Substitutions in an antibody Fv against carboxymuconolactone decarboxylase

The target was carboxymuconolactone decarboxylase: MGSLFDKDPELKRLYDKGLEVRKKVMGKEYVERSLSQATDFNRELQEMVTIFAWGLIWTREDIIPRKIKSLINIGILSALNRQNELKLHIKGAIRNGCTEEEIKEVLLQVGVYCGLPAAMESFRIAQEAIKELEDEEKSEKHKDN

The starting Fv, with heavy (HC) and light (LC) chains each numbered sequentially: VH: EVQLVQSGAEVKKPGASVKVSCKASGYDFTFFWLYWVRQAPGQGLEWIGEIMPDDGETNFNEKFKSRATLTVDTSTSTAYLELSSLRSEDTAVYYCAREWRYKYWGQGTLVTVSS VL: DIQMTQSPSSLSASVGDRVTITCKASQNIYLQLAWFQQKPGKAPKGLIYSARSLNSGVPSRFSGSGSGTDFTLTISSLQPEDFATYYCQQSYSETWTFGQGTKVEIK

Backbone model:
């Protein structure tokens, strides 16, 4: 029902900054679609994601640039077995200038430190992400799905 | 099938501007960076710059930064390169290309600058 | 800017020959190198990305190797359709640069 801005209107500034960088990393069309699908149930969580992950952390580019933040996040999501988020962040990483070889190196390191089954699953998710990007090249209509 | 289709050849006088178009199809135009390269007759390839279609963010080769403008029209899935203050050494074929894996290129647009 | 130096500038070879083209970067570019083929009057065609990864639809006789500053494109058995000019390109720095090109002629 409510918005975080009802109680804390000053969060809007951090939200706006977060939304800007979120679109740059993940893609404007994807982000707008994700936000348009927000419900009363999850609206505040969606706002928290944009404020804290994107506004607070992803905007801190002076020390660790966005490309490197993407690789760090891929490692975290892989280790936690967050399959849907991992796929989205692999696509975002490619868009954000990470090479496929850099992504592979991160997932190999996950295998060493977090277990080979986690790496095997994450490689499957990475191959799916890449295949989905390739398949979108063949049909524009599928992007509205 | 991914296609990048460019506008036709142009003949310009020194000091003029040219605007080359690149219409994309067969992929999500707003997801990938698109870049521009030129090739003078008998010469190698020279990178001009790149643009992210969904927000218009650009990066330029410093050589062209003062004279080149990159824009997009997402409603027509079309990218544009405008090069101003043309000189005879700007005579070249101009290519657009999609950045991921460098696989897809436009057919090229010959721009001839002559007095 | 990162200078990319190809050698040789041109070569002639027979069908079936193994052809090797080298590309040297003026500084470490890790694996951020691509190889392109360009036939006369045509746009370049991306053969290899990330130094070693073959694009889909490119014949398996093409391969890339190297890392850092020294890179090689190999055609294991030259075919008549491989007559072209080949370019390397780095994408590591803010300004991308190409090698001068290597023209491959079939005897």
């Amino acid at each position: 029902m409510g918005s975080l801005f009802d109680k804390d209107p000053e969060l809007k500034r951090l939200y706006d900054k977060g939304l800007e960088v979120r679109k740059k990393v993940m893609g404007k069309e994807y982000v707008e679609r994700s936000l348009s699908q927000a419900t009363d149930f999850n609206r505040e969580l969606q706002e928290m994601v944009t404020i804290f992950a994107w506004g607070l952390i992803w905007t801190r580019e002076d020390i660790i640039p966005r490309k490197i933040k993407s690789l760090i996040n891929i490692g975290i999501l892989s280790a936690l077995n967050r399959q849907n988020e991992l796929k989205l962040h692999i696509k975002g990483a490619i868009r954000n200038g990470c090479t496929e070889e850099e992504i592979k190196e991160v997932l190999l390191q996950v295998g060493v430190y977090c277990g080979l089954p986690a790496a095997m699953e994450s490689f499957r998710i990475a191959q799916e992400a890449i295949k989905e990007l390739e398949d979108e090249e063949k049909s524009e209509k599928h992007k509205d799905n | 099938e991914v296609q990048l289709v460019q506008s036709g050849a142009e003949v310009k006088k020194p000091g003029a501007s040219v605007k080359v178009s690149c219409k994309a199809s067969g992929y999500d135009f707003t997801f990938f960076w698109l870049y521009w390269v030129r090739q003078a007759p008998g010469q190698g390839l020279e990178w001009i710059g790149e643009i992210m279609p969904d927000d218009g963010e650009t990066n330029f080769n410093e050589k062209f930064k003062s004279r080149a403008t990159l824009t997009v029209d997402t409603s027509t899935s079309t990218a544009y390169l405008e090069l101003s203050s043309l000189r005879s050494e700007d005579t070249a074929v101009y290519y657009c290309a999609r950045e991921w894996r460098y696989k897809y290129w436009g057919q090229g647009t010959l721009v001839t600058v002559s007095s | 800017d990162i200078q990319m130096t190809q050698s040789p500038s041109s070569l002639s070879a027979s069908v079936g020959d193994r052809v090797t083209i080298t590309c040297k970067a003026s500084q470490n570019i890790y694996l951020q190198l691509a190889w392109f083929q360009q036939k006369p009057g045509k746009a370049p065609k991306g053969l290899i990305y990330s130094a070693r990864s073959l694009n889909s639809g490119v014949p398996s006789r093409f391969s890339g190797s190297g890392s850092g500053t020294d890179f090689t494109l190999t055609i294991s058995s030259l075919q008549p359709e491989d007559f072209a000019t080949y370019y390397c390109q780095q994408s590591y720095s803010e300004t991308w640069t190409f090698g001068q090109g290597t023209k491959v002629e079939i005897k």

All structures and binding effects here are computed estimates that await experimental testing.

The first mutant changed HC aspartate 28 to threonine and LC tyrosine 49 to aspartate. Asp28 sat near the like charges of target Glu29 and Glu136, while framework Tyr49 grazed target Glu100. The pair ranked far worse than the start, and no reliable binding pose emerged. A new carboxylate beside Glu100 may have been repelled, though neither substitution was tested alone.

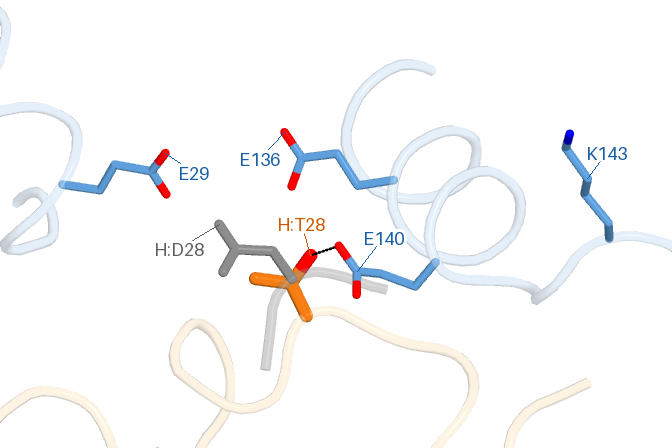
HC aspartate 28 (gray) to threonine (orange), with target Glu29, Glu136, Glu140 and Lys143 in blue. These views use one predicted model apiece and draw its polar contacts as dashes; a bond that most other predictions lack is treated as absent in the text.

Next came HC glycine 26 to threonine with LC tyrosine 49 to phenylalanine. Gly26 brushed target Glu136, Glu137, Ser139 and Glu140, and Tyr49 lay at the edge of target Glu100. Predicted binding was about the same, so the start remained the incumbent. Thr26 found no lasting contact, and Phe49 still grazed Glu100, suggesting that the tyrosine hydroxyl mattered little.

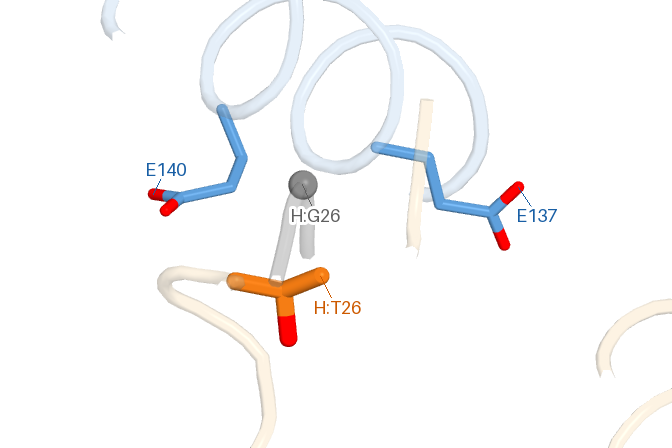
HC glycine 26 to threonine, near target Glu137 and Glu140.

HC aspartate 54 to glycine removed a CDR-H2 side chain that hydrogen-bonded to the backbone of target Lys28, formed a salt bridge with target Arg95 and packed against both. The mutant ranked level with the incumbent and was not kept. Gly54 only skimmed Arg95, and HC Arg98 stopped packing against target Glu137. The contacts did not explain why these losses cost so little.

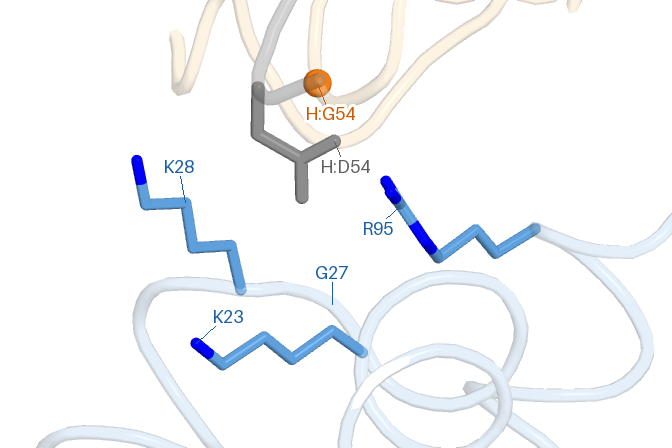
HC aspartate 54 to glycine, with target Lys23, Gly27, Lys28 and Arg95.

Beside it, HC aspartate 55 to asparagine altered a residue in marginal contact with target Lys24. The ranking hardly moved, and the incumbent stayed. Asn55 touched Lys24 just as lightly, so the charge seemed unimportant here.

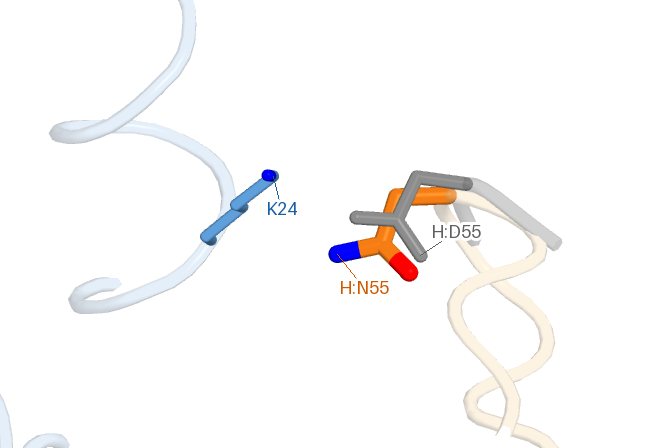
HC aspartate 55 to asparagine, beside target Lys24.

HC tyrosine 104 to histidine was paired with LC serine 50 to lysine. Tyr104 hydrogen-bonded to target Glu137, while Ser50 lay against target Glu101 and hydrogen-bonded to it. This mutant was predicted to bind far more weakly. It could not be placed on the target with confidence. Lysine may have been too long despite its complementary charge, or histidine too short to reach Glu137.

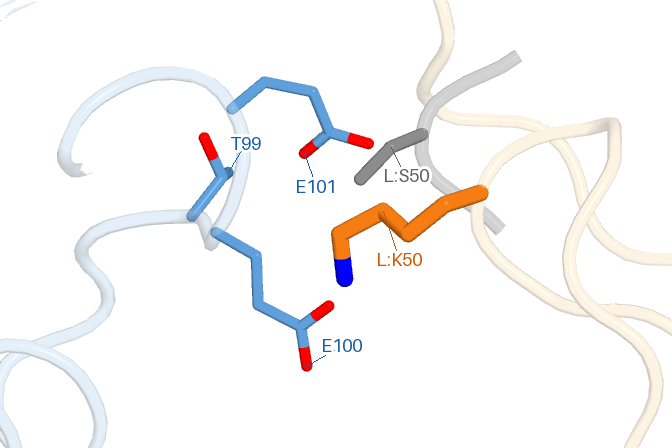
LC serine 50 to lysine, with target Thr99, Glu100 and Glu101.

The following mutant combined HC aspartate 28 to arginine with LC leucine 31 to histidine. Asp28 faced target Glu29 and Glu136, and Leu31 rested against target Glu101. It ranked better and became the incumbent, carrying both substitutions forward. Arg28 formed salt bridges with Glu29 and Glu136, His31 had no persistent contact, and HC Arg98 lost its packing against target Glu137. Turning repulsion into attraction was a plausible reason, but this mutant could not separate the substitutions.

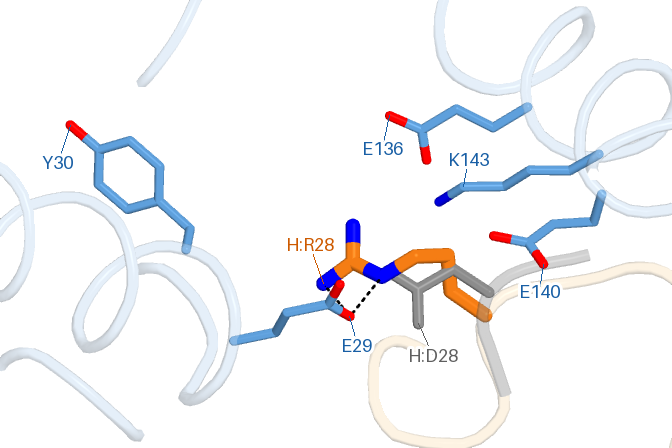
HC aspartate 28 to arginine, with target Glu29, Tyr30 and Glu136.

HC arginine 101 to tyrosine replaced a CDR-H3 residue that formed salt bridges with target Glu100 and Glu134. The result was a far poorer predicted binder, with no dependable pose. This acidic patch probably needed a positive charge, which a neutral ring could not supply.

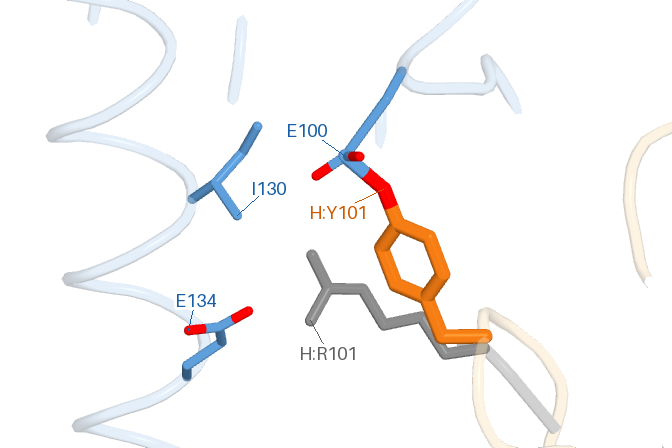
HC arginine 101 to tyrosine, with target Glu100, Ile130 and Glu134.

HC arginine 28 to lysine exchanged one cation for another at the salt bridges to target Glu29 and Glu136. Predicted binding was essentially unchanged, and arginine was retained. Lys28 kept the bridge to Glu29 and packed against Glu136, but approached the like charge of target Arg33. HC Phe32 gained packing against target Leu133. Either cation appeared acceptable.

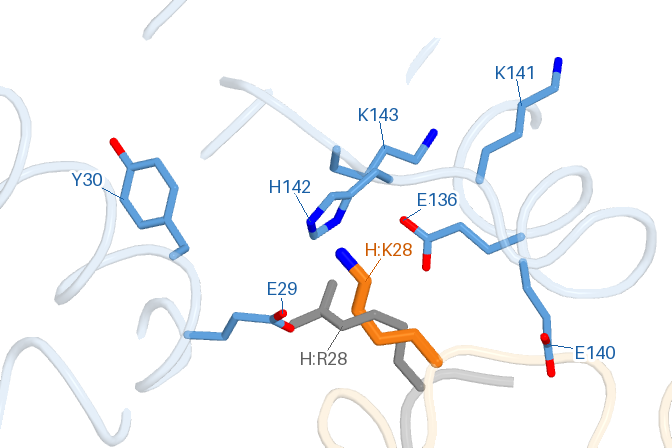
HC arginine 28 to lysine, with target Glu29, Tyr30 and Glu136.

HC phenylalanine 32 to valine came with LC tyrosine 49 to leucine. Phe32 had rested on target Leu133 at the start but had no stable contact in the incumbent, and Tyr49 just reached target Glu100. The mutant ranked far worse, and its pose was uncertain. Such sparse contacts did not account for the drop; one or both rings may have supported the antibody's own loops.

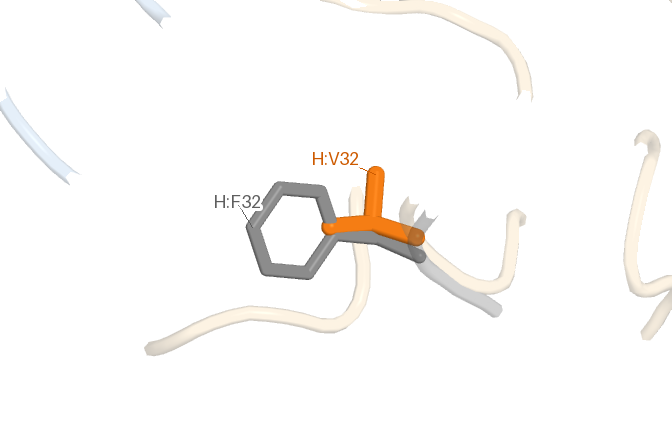
HC phenylalanine 32 to valine, with no target residue near enough to draw.

LC serine 50 to histidine enlarged a residue that now only brushed target Thr99 and Glu101. It ranked about equal to the incumbent and was set aside. His50 packed against both residues and hydrogen-bonded to Glu101. There was apparently room for a larger polar group, so bulk alone was an unlikely explanation for the earlier lysine mutant.

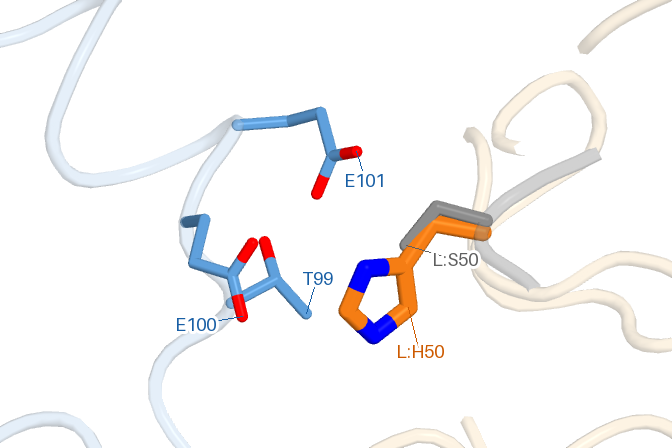
LC serine 50 to histidine, with target Thr99, Glu100 and Glu101.

HC arginine 28 to aspartate was then combined with HC aspartate 54 to glycine. Arg28 bridged target Glu29 and Glu136, while Asp54 engaged target Lys28 and Arg95. The mutant was predicted to bind about as well as the incumbent, which stayed. Asp28 again sat near the like charge of Glu29, Gly54 grazed its former partners, and HC Asp55 gained packing against target Lys24. Neither position's salt bridges seemed essential.

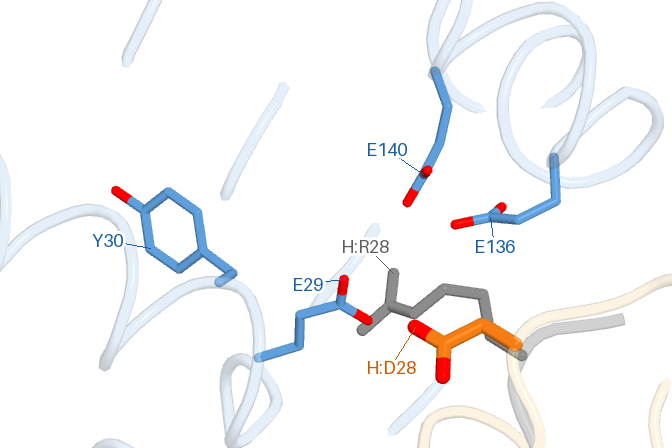
HC arginine 28 to aspartate, with target Glu29, Tyr30, Glu136 and Glu140.

Another mutant joined HC arginine 28 to glutamine with HC tryptophan 100 to leucine. Arg28 paired with target Glu29 and Glu136; Trp100 lay across target Ile94, Leu133 and Glu134 and hydrogen-bonded to target Glu100. It was predicted to bind worse. Gln28 only brushed target Glu29 and Asp135, Leu100 packed against Glu134 alone, and HC Val2, Arg98 and Tyr104 lost contacts with target Glu137, although HC Phe32 regained Leu133. Since position 28 had tolerated other changes, losing the broad indole and its hydrogen bond was the likelier cause, though it was not isolated.

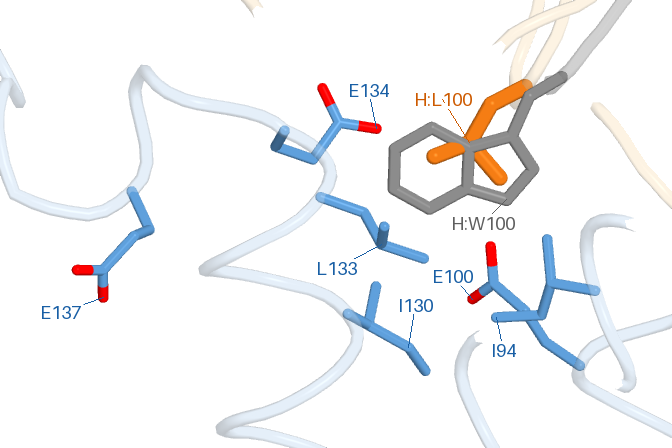
HC tryptophan 100 to leucine, with target Ile94, Glu100, Leu133 and Glu134.

LC glutamine 32 to arginine changed a CDR-L1 residue that rested against target Thr99. Predicted to bind more tightly, this mutant became the incumbent. Arg32 formed a salt bridge with target Glu102 and a hydrogen bond to the backbone of target Gly97, while HC Arg28 gained packing against target Glu136. The reach and charge of arginine probably outweighed repulsion from nearby target Lys67.

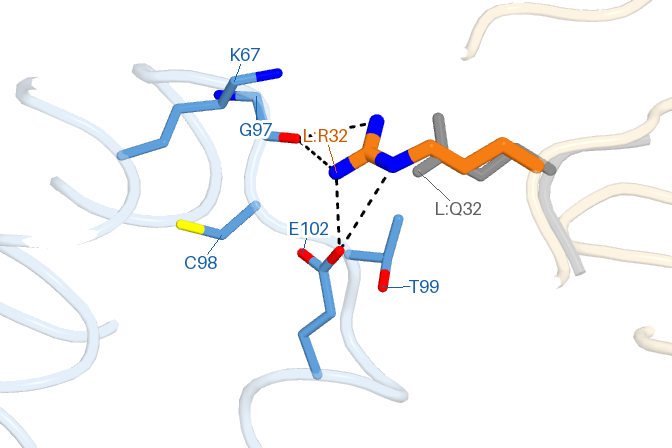
LC glutamine 32 to arginine, with target Lys67, Gly97, Thr99 and Glu102.

HC phenylalanine 31 to proline was tried with HC tyrosine 104 to phenylalanine. Phe31 packed against target Lys91, Arg95 and Leu133 and made a backbone hydrogen bond to Arg95; Tyr104 hydrogen-bonded to target Glu137. The pair ranked worse. Pro31 only skimmed target Arg95 and Glu136, and Phe104 lay against Glu137 without the bond. HC Thr30 lost its backbone bond to Arg95, and HC Glu57 its salt bridge to target Lys24, while HC Tyr27 and Arg28 gained contacts. Proline may have reshaped CDR-H1 besides removing a ring, but the missing hydroxyl at 104 could also have contributed.

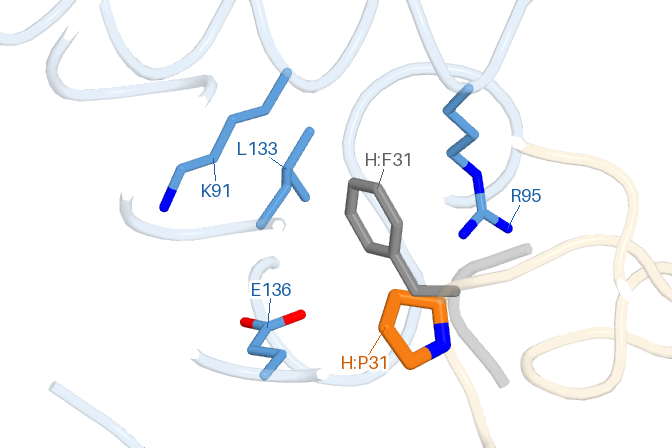
HC phenylalanine 31 to proline, with target Lys91, Arg95, Leu133 and Glu136.

HC arginine 28 to aspartate was next made alone. Arg28 formed salt bridges with target Glu29 and Glu136 and packed against the latter. The ranking was about the same, and arginine stayed. Asp28 was left near the like charge of Glu29 at no evident cost, suggesting that the earlier paired gain owed more to LC His31 than to the charge reversal.

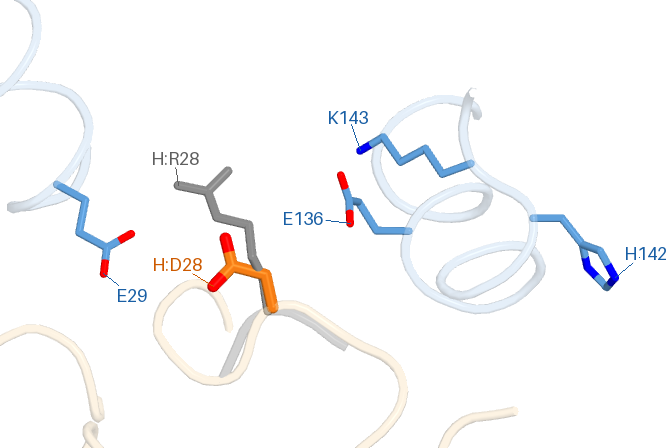
HC arginine 28 to aspartate, with target Glu29, Glu136, His142 and Lys143.

HC aspartate 55 to threonine replaced a residue that by now formed a salt bridge with target Lys24. This mutant was predicted to bind far better and became the incumbent. Thr55 packed against target Lys23 and Lys24, and HC Glu57 traded its salt bridge with Lys24 for packing. Because asparagine had made little difference in the starting background, removing the charge was probably not enough. Threonine's branched, methyl-bearing side chain may have fitted the hydrocarbon stems of the lysines.

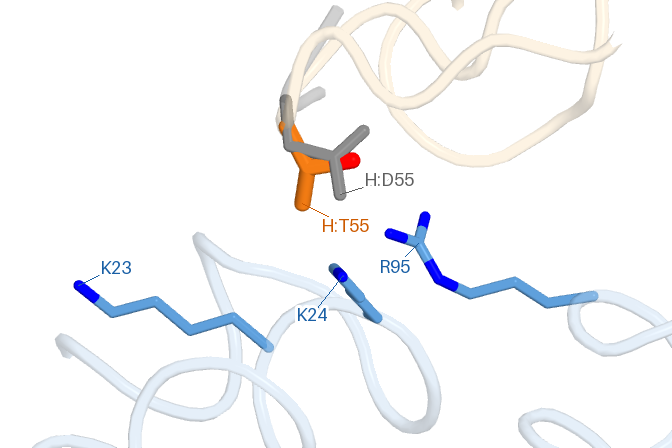
HC aspartate 55 to threonine, with target Lys23, Lys24 and Arg95.

The best design carried HC Arg28 and Thr55 with LC His31 and Arg32. It ranked far better than the start and had a confidently modelled interface.

Its sequence was: VH: EVQLVQSGAEVKKPGASVKVSCKASGYRFTFFWLYWVRQAPGQGLEWIGEIMPDTGETNFNEKFKSRATLTVDTSTSTAYLELSSLRSEDTAVYYCAREWRYKYWGQGTLVTVSS VL: DIQMTQSPSSLSASVGDRVTITCKASQNIYHRLAWFQQKPGKAPKGLIYSARSLNSGVPSRFSGSGSGTDFTLTISSLQPEDFATYYCQQSYSETWTFGQGTKVEIK

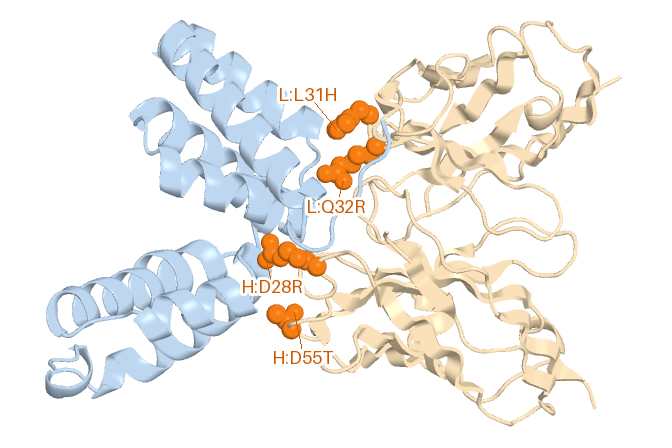
The final complex, with the target pale blue, the binder pale orange and the substituted side chains as orange spheres.

The predictions favored a small, branched, neutral residue at HC 55 against target Lys23 and Lys24, and arginine at LC 32 reaching target Gly97 and Glu102. They also favored keeping HC Arg101 at target Glu100 and Glu134. Less directly, they supported large aromatics: HC Trp100 across target Ile94 and Leu133, and HC Phe31 against target Arg95, which HC Thr30, Trp33 and Met52 also held. Neutral hydrogen-bonding residues suited the surface around target Thr99 and Glu101, where LC His31 finally sat alongside Ser50 and Ser53.

Salt bridges were an uneven guide, since those at HC 28, 54 and 55 appeared dispensable. The predictions argued against replacing the cation at HC 101 with a neutral ring. From paired substitutions only, they also cautioned against aspartate at LC 49, lysine at LC 50, proline at HC 31, replacing HC Tyr104, and removing the rings at HC 32, HC 100 or LC 49.